Side-chain swaps in a nanobody against a Campylobacter tetratricopeptide repeat protein

The target, a tetratricopeptide repeat protein from Campylobacter: MQKDLMSCYAGFGDTLYKMGDFNGAYVKHAVAFGICEEVFGTDGVNLLRAKYYALMAGDLAGLGNKKEALQNYEKALKIANKILEKNGDKHAKSLKAELESKIKEL

The starting binder, a nanobody numbered sequentially along its chain: EVQLVESGGGLVQPGGSLTLSCAASGFTFSSFFMAWYRQAPGKKRELVAYIFSDGNTDYMKSVKGRFTISRDNAKNSVYLQMNSLRAEDTAVYYCAAFERPDPRWYWGQGTLVTVSS

The two are predicted to dock like this:
């Protein structure tokens, strides 16, 4: 139930992002991030937390806040690297590649 | 440290009005977006309204046209004017702030609004 609500807010944020409403997208992604912290804790090392840093970074980039976007992409990248070092997770590897591409485009 | 203190909750009849206030301290108020959430008994917390530092706002569908969020940067305060209250608006209302550039939610302790005959 909380995980379903988290996914709904994330999807709403993604839709707003595609429409160019980066402020609205940022709010919805921040809501999903808060649910993620309630479920997994505030300092968890998991792919969902990395995903939400990346989503908020994309929203910030859309707002023209390149420095803050980079800071959030780097937080996501740090998590992805920790997961890769621990167990070589293929989803963490894919996320890392995506993040590196996004950082390069800033 | 960040502190958010809500006030203005109480018992009101259906169709009535209340104004909730949130006094904020411990951060640069003008750099945050602020929100009101609510949580009814046995339900999960839901976003009610939010306001950016530039004054832009939005609302959940069920309260749009009835509730108004506003802020007073000089007083470090956020308000929720609630009109045409209904039984389903009964909940604990929380003031919340989302910090940048290090993403983090901060929460008040909540103020109870009861809408009952």
């Amino acid at each position: 139930m909380q995980k379903d609500l988290m996914s709904c807010y994330a999807g709403f944020g993604d839709t707003l992002y595609k429409m160019g409403d980066f402020n609205g997208a940022y709010v919805k992604h921040a809501v999903a991030f808060g649910i993620c912290e309630e479920v997994f804790g505030t300092d968890g090392v998991n792919l969902l937390r990395a995903k939400y840093y990346a989503l908020m970074a994309g929203d910030l980039a859309g707002l023209g806040n390149k420095k803050e976007a980079l800071q959030n992409y780097e937080k996501a990248l740090k998590i992805a690297n920790k997961i890769l070092e621990k167990n070589g997770d293929k989803h963490a590897k894919s996320l890392k590649a995506e993040l590196e591409s996004k950082i390069k485009e800033l | 440290e960040v502190q958010l203190v809500e006030s203005g909750g109480g018992l009101v009849q259906p169709g009535g009005s209340l104004t909730l206030s949130c006094a904020a301290s411990g951060f640069t108020f003008s750099s945050f977006f602020m929100a009101w959430y609510r949580q009814a008994p046995g339900k999960k917390r839901e976003l009610v309204a939010y306001i950016f530092s530039d004054g832009n706002t939005d609302y959940m569908k069920s309260v749009k046209g009835r509730f108004t969020i506003s802020r007073d940067n000089a007083k470090n305060s956020v308000y929720l004017q609630m009109n045409s209250l209904r039984a389903e608006d009964t909940a604990v209302y929380y003031c919340a702030a989302f910090e940048r550039p290090d993403p983090r939610w901060y929460w008040g302790q909540g103020t109870l609004v009861t809408v009952s005959s």

The site is mostly helical, with a hydrophobic patch formed by target Tyr26, Val27, Ala30, Phe33, Tyr53 and Met56. The binder covers it with its own Phe33 in CDR1, Tyr50 and Phe52 in CDR2, and Phe98, Pro103 and Trp105 in CDR3. Around the patch, binder Arg45, Arg100 and Asp102 form salt bridges with target Glu38, Glu68 and Lys75, respectively.

All structures and effects on binding described here are computed, not measured. Each design is made from, and compared with, the reference: the best design so far, initially the starting nanobody.

The first design combines p.Phe52His, p.Phe98Met and p.Arg100Thr, and predicted binding is greatly reduced. In the reference, Phe52 rests on target Asn23 and Val27, Phe98 lies against target Tyr26, Ala30, Phe33 and Met56, and Arg100 pairs with target Glu68. The variant cannot be placed reliably, so its new contacts are unknown.

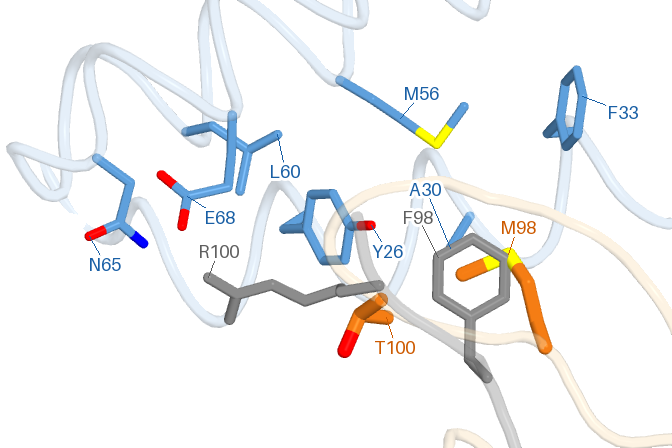
Binder swaps p.Phe98Met and p.Arg100Thr, with old side chains in gray, new ones in orange, and target residues including Tyr26, Met56 and Glu68 in blue. Throughout, dashed lines are the polar contacts of just the one model drawn; the text goes by what most predictions agree on, which may be fewer bonds.

With p.Phe33Leu alone, predicted binding is essentially unchanged, and the swap is not kept. The binder's ring touches target Tyr26, Val27 and Ala30, whereas the smaller leucine reaches only Val27. Binder Phe52 picks up target Tyr26, which may compensate.

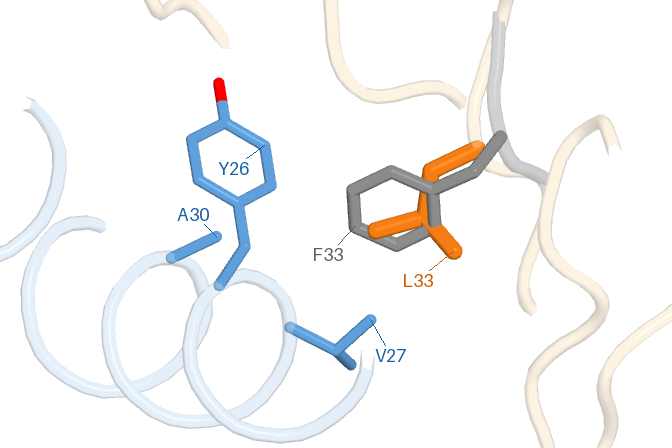
Binder swap p.Phe33Leu beside target Tyr26, Val27 and Ala30.

Together, p.Phe33Met, p.Pro101Arg and p.Trp105Met are predicted to destabilize the complex. Binder Trp105 normally covers target Ala30 and Val31 and hydrogen-bonds to the Ala30 backbone. A methionine side chain cannot donate that bond, a plausible cost, although three swaps and an uncertain structure leave the cause open.

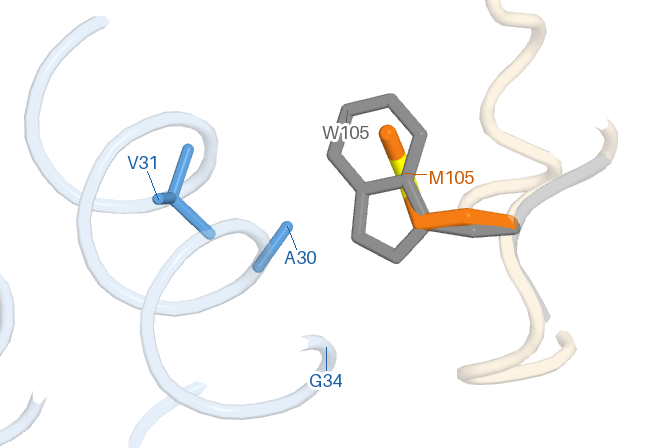
Binder swap p.Trp105Met, overlaid on the earlier pose, with target Ala30, Val31 and Gly34.

Combining p.Phe33Leu, p.Arg100Pro and p.Pro101Ala greatly improves predicted binding, and this design becomes the reference. Binder position 100 gives up its salt bridge to target Glu68 and its contact with target Tyr26. Instead, the proline sits against Glu68 and its backbone hydrogen-bonds to target Asn72. Binder Ala101 only grazes target Glu68 and Gln71, where Pro101 packs in the starting design.

Leu33 again keeps only target Val27, while binder Phe52 gains target Tyr26 and Leu63, and binder Asn56 gains target Asn23. Since p.Phe33Leu alone is neutral, the CDR3 pair probably matters, perhaps because moving the rigid proline reshapes the loop.

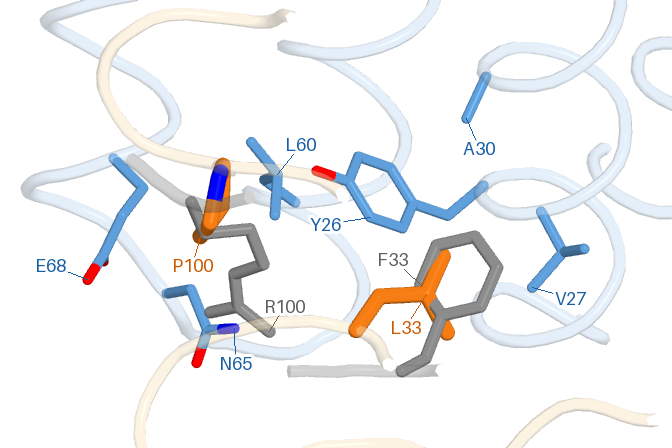
Binder swaps p.Arg100Pro and p.Phe33Leu with target Tyr26, Val27 and Glu68.

For p.Asp54Ala, p.Ala101Lys and p.Trp105Tyr, predicted binding is sharply reduced, and no dependable structure emerges. Binder Asp54 and Ala101 have little contact to lose. However, lysine brings positive charge near target Lys75, and tyrosine may miss tryptophan's hydrogen bond to target Ala30.

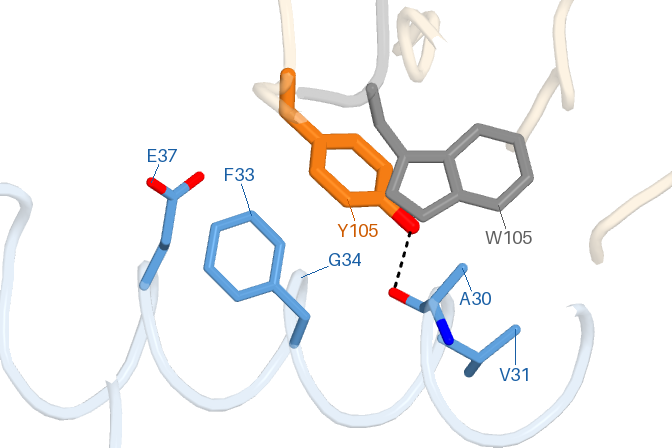
Binder swap p.Trp105Tyr near target Ala30, Val31 and Glu37.

A design carrying p.Tyr50His, p.Asn56Asp and p.Phe98Ile is predicted to destabilize the complex severely. Its placement is unresolved, but it alters binder Tyr50 on target Val27, puts a charge beside target Asn23 and takes a ring off the hydrophobic patch. Any of these could contribute.

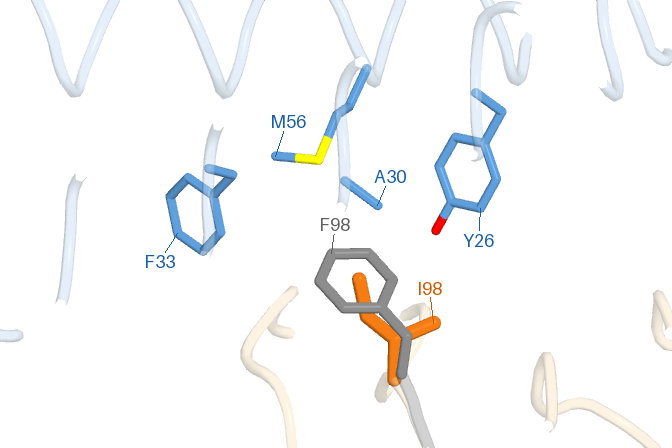
Binder swap p.Phe98Ile, overlaid on the earlier pose, with target Tyr26, Ala30, Phe33 and Met56.

The single swap p.Asp54Asn improves predicted binding and is carried into the reference. Both side chains merely brush target Asn23, so contacts do not explain the gain. Asparagine is similar in size but neutral, suggesting that a negative charge is unhelpful here.

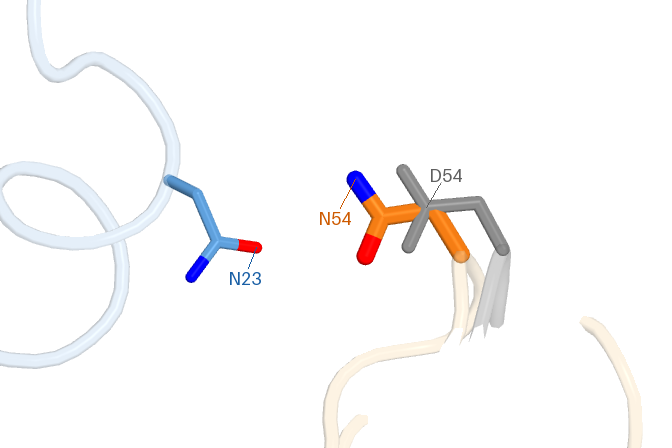
Binder swap p.Asp54Asn beside target Asn23.

Predicted binding is about unchanged by p.Leu33Phe, p.Pro100Met and p.Ala101Ser, so the reference stays. Binder Phe33 regains target Tyr26 and Ala30, while Ser101 remains peripheral. Binder Met100 leans on target Tyr26 instead of Glu68 and keeps the backbone hydrogen bond to target Asn72. That bond therefore does not require proline.

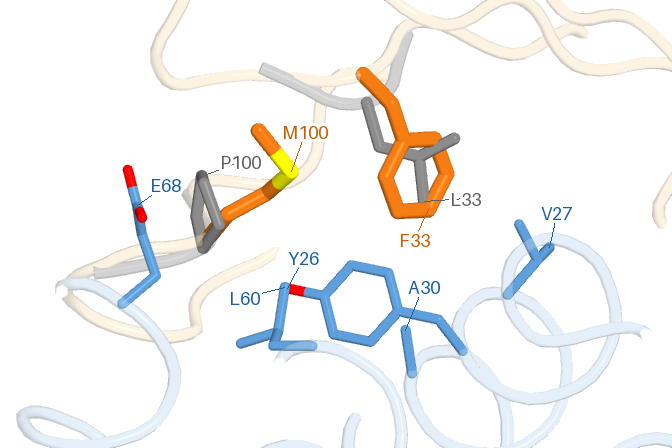
Binder swaps p.Pro100Met and p.Leu33Phe with target Tyr26, Ala30 and Glu68.

With p.Phe52Gln, p.Phe98Val and p.Asp102Gln, predicted binding is much reduced. In the reference, Phe52 spans target Asn23, Tyr26 and Leu63, and Asp102 pairs with target Lys75. Removing two rings and a charge may weaken both packing and attraction, though there is no trustworthy structure to check.

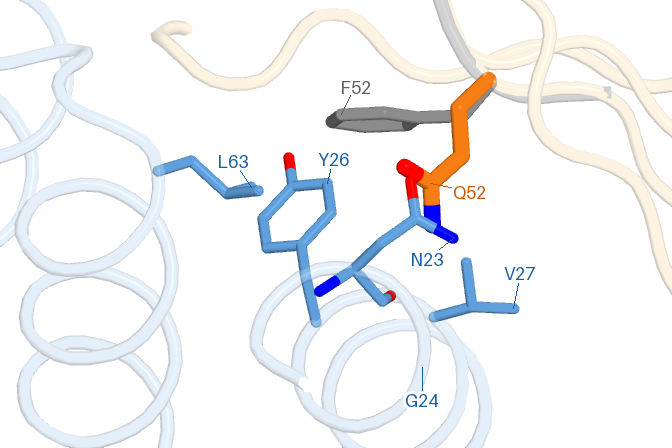
Binder swap p.Phe52Gln, overlaid on the earlier pose, with target Asn23, Tyr26 and Leu63.

The swaps p.Phe98Arg, p.Pro103Trp and p.Trp105Ser are predicted to destabilize the complex strongly, leaving its arrangement uncertain. Binder Pro103 ordinarily nestles among target Phe33, Tyr53, Met56, Asn72 and Lys75, where tryptophan may be too bulky. Meanwhile, arginine brings charge to a hydrophobic position, and serine offers little surface for packing.

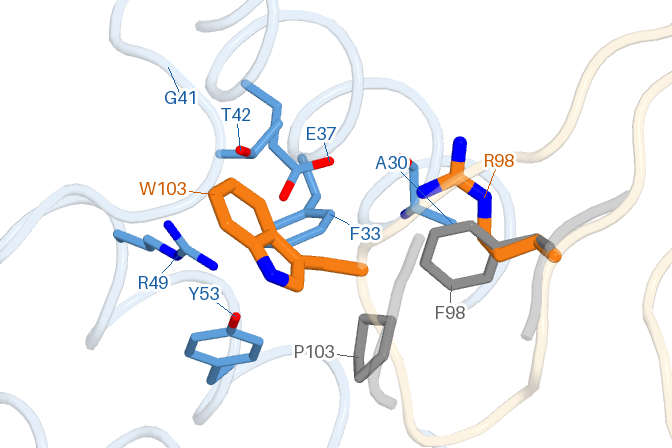
Binder swaps p.Pro103Trp and p.Phe98Arg, overlaid on the earlier pose, with target Phe33, Glu37 and Tyr53.

Introducing p.Phe32Tyr, p.Pro103Gly and p.Arg104Thr greatly reduces predicted binding, and the new contacts cannot be assigned. In the reference, Phe32 has no consistent partner and Arg104 only skims the target. Suspicion thus falls on replacing the well-packed proline with flexible glycine, although that swap is not isolated.

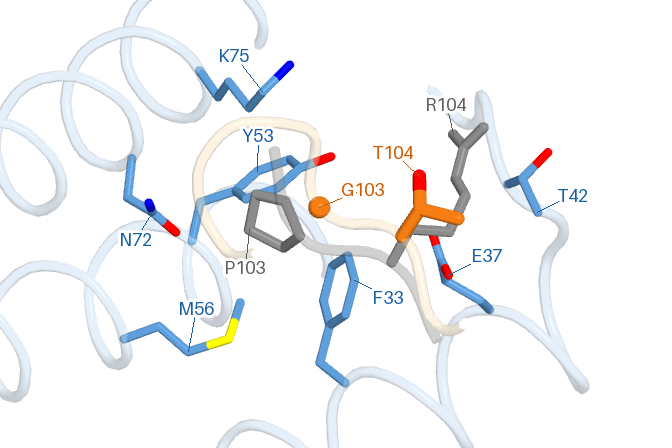
Binder swaps p.Pro103Gly and p.Arg104Thr with target Phe33, Glu37, Tyr53 and Met56.

On its own, p.Tyr50Ile reduces predicted binding by a wide margin. Isoleucine still touches target Val27, but its neighbours rearrange: binder Leu33 trades target Val27 for Tyr26, binder Phe52 trades target Leu63 for Val27, and binder Asn56 loses target Asn23. The tyrosine may therefore help position the surrounding side chains.

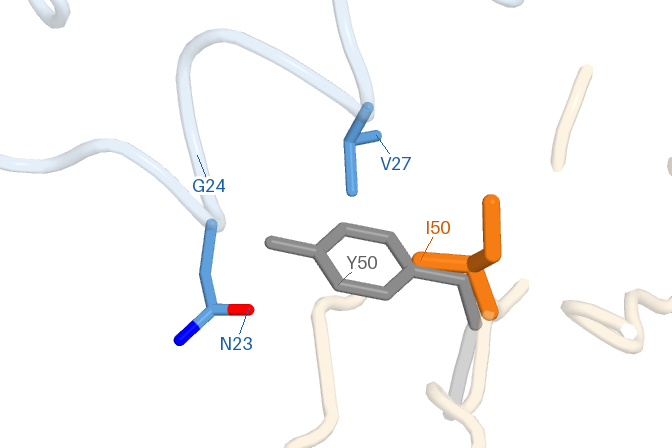
Binder swap p.Tyr50Ile with target Asn23, Gly24 and Val27.

The swap p.Phe98His is predicted to destabilize the complex greatly, with no reliable placement of the binder. Histidine is aromatic but smaller and more polar than phenylalanine. It probably suits the nonpolar surface of target Tyr26, Ala30, Phe33 and Met56 poorly.

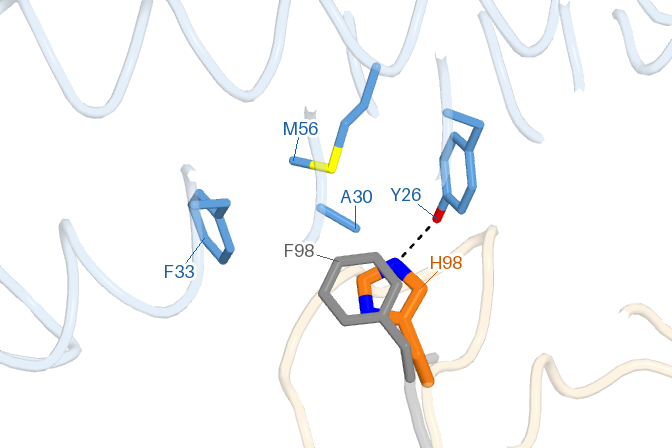
Binder swap p.Phe98His among target Tyr26, Ala30, Phe33 and Met56.

When p.Pro100Val, p.Ala101Ser and p.Pro103Gly come together, predicted binding is heavily reduced and the pose is unclear. CDR3 loses both prolines, one from beside target Glu68 and one from against target Phe33, Tyr53 and Met56. A looser loop with less packing is a reasonable explanation.

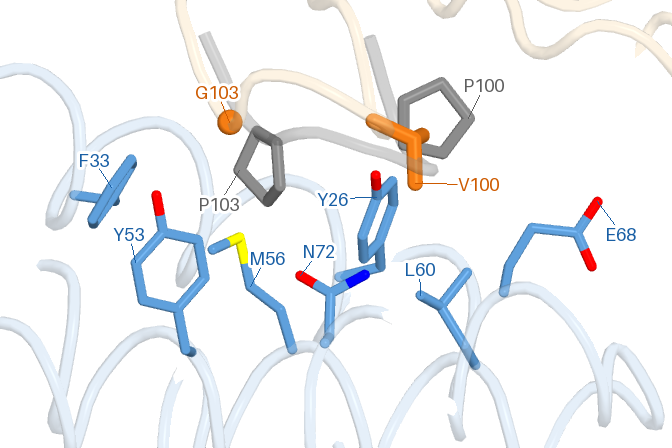
Binder swaps p.Pro103Gly and p.Pro100Val with target Phe33, Tyr53 and Glu68.

The combination of p.Phe52Ala, p.Asn56Ser and p.Pro100Asp reduces predicted binding. The binder shifts, leaving Ala52 on target Val27 alone and Ser56 and Asp100 without steady partners. Its framework gains contacts, but binder Phe98 loses target Met56 and binder Pro103 loses target Phe33. The missing ring could contribute, as could repulsion between the new aspartate and target Glu68.

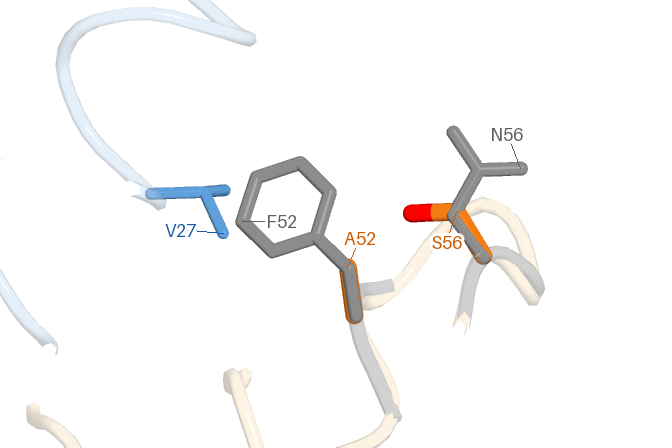
Binder swaps p.Phe52Ala and p.Asn56Ser near target Val27, with the old binder overlaid on the new pose.

Predicted binding is reduced with p.Leu33Phe, p.Pro100Arg and p.Ala101Ser. Binder Arg100 keeps the backbone bond to target Asn72, reaches target Tyr26 and Leu60, and restores the salt bridge to target Glu68. These contacts look favorable and do not explain the result. Yet the otherwise identical Met100 design matches the reference, which points to arginine itself. Perhaps immobilizing it and stripping away its water cost more than the bridge returns.

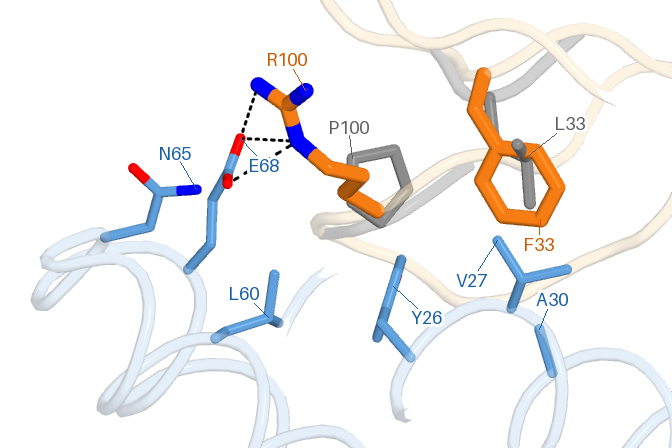
Binder swaps p.Pro100Arg and p.Leu33Phe with target Tyr26, Leu60 and Glu68.

Made alone, p.Phe98Met is predicted to destabilize the complex strongly. Methionine retains target Tyr26 and Ala30 but loses target Phe33 and Met56. Hydrophobicity seems insufficient without the broad, flat ring that spans the patch.

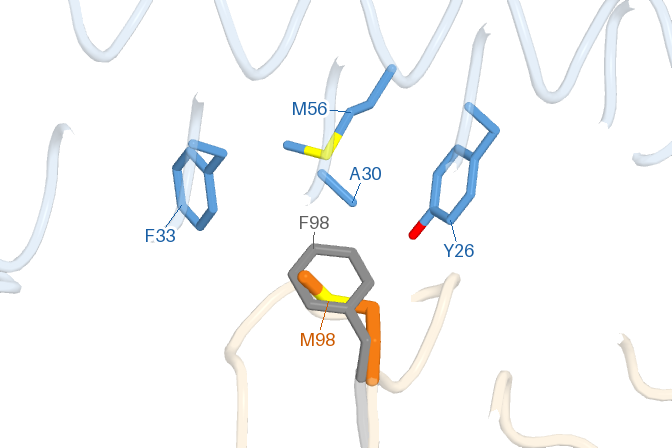
Binder swap p.Phe98Met among target Tyr26, Ala30, Phe33 and Met56.

With p.Trp105Ser, predicted binding is greatly reduced and the binder has no well-defined position. Serine is probably too short to reproduce either the indole's packing against target Ala30 or its hydrogen bond to that residue's backbone.

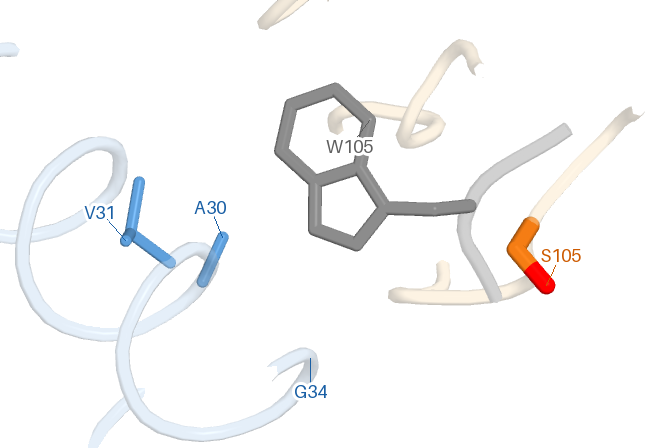
Binder swap p.Trp105Ser near target Ala30, Val31 and Gly34.

The best design overall carries p.Phe33Leu, p.Asp54Asn, p.Arg100Pro and p.Pro101Ala. Its predicted binding is greatly improved over the start, although confidence in the modelled interface is moderate.

Its sequence is: EVQLVESGGGLVQPGGSLTLSCAASGFTFSSFLMAWYRQAPGKKRELVAYIFSNGNTDYMKSVKGRFTISRDNAKNSVYLQMNSLRAEDTAVYYCAAFEPADPRWYWGQGTLVTVSS

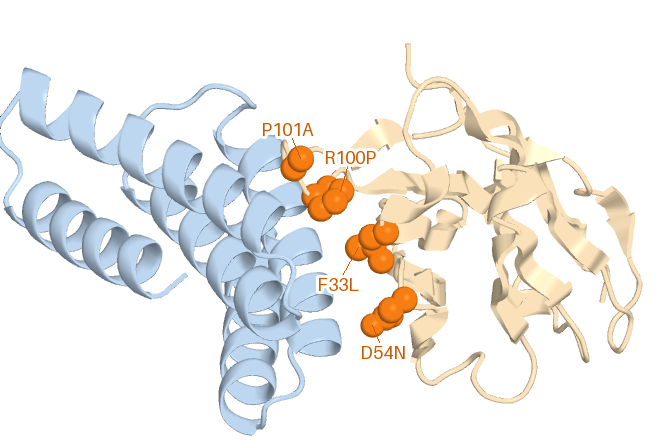
The whole final complex, with the target in pale blue, the binder in pale orange and side chains that differ from the start as orange spheres.

Against this target, the predictions favor a binder that keeps its aromatic core: Phe98 across the hydrophobic patch, Trp105 bonded to the backbone of target Ala30, and Tyr50 on target Val27. Single swaps to smaller side chains are costly at all three. The predictions also support keeping binder Phe52 and the compact Pro103, though only through combined swaps. The salt bridges from binder Arg45 and Asp102 persist in the best design but are not tested separately.

At the edges, the predictions favor neutral asparagine at binder position 54 and an uncharged proline or methionine at 100, with the backbone bonded to target Asn72 and a small residue at 101. Binder position 33 accepts leucine or phenylalanine. The predictions argue against glycine at 103, a polar or nonaromatic residue at 98, and charge at 100, even when that charge makes a salt bridge.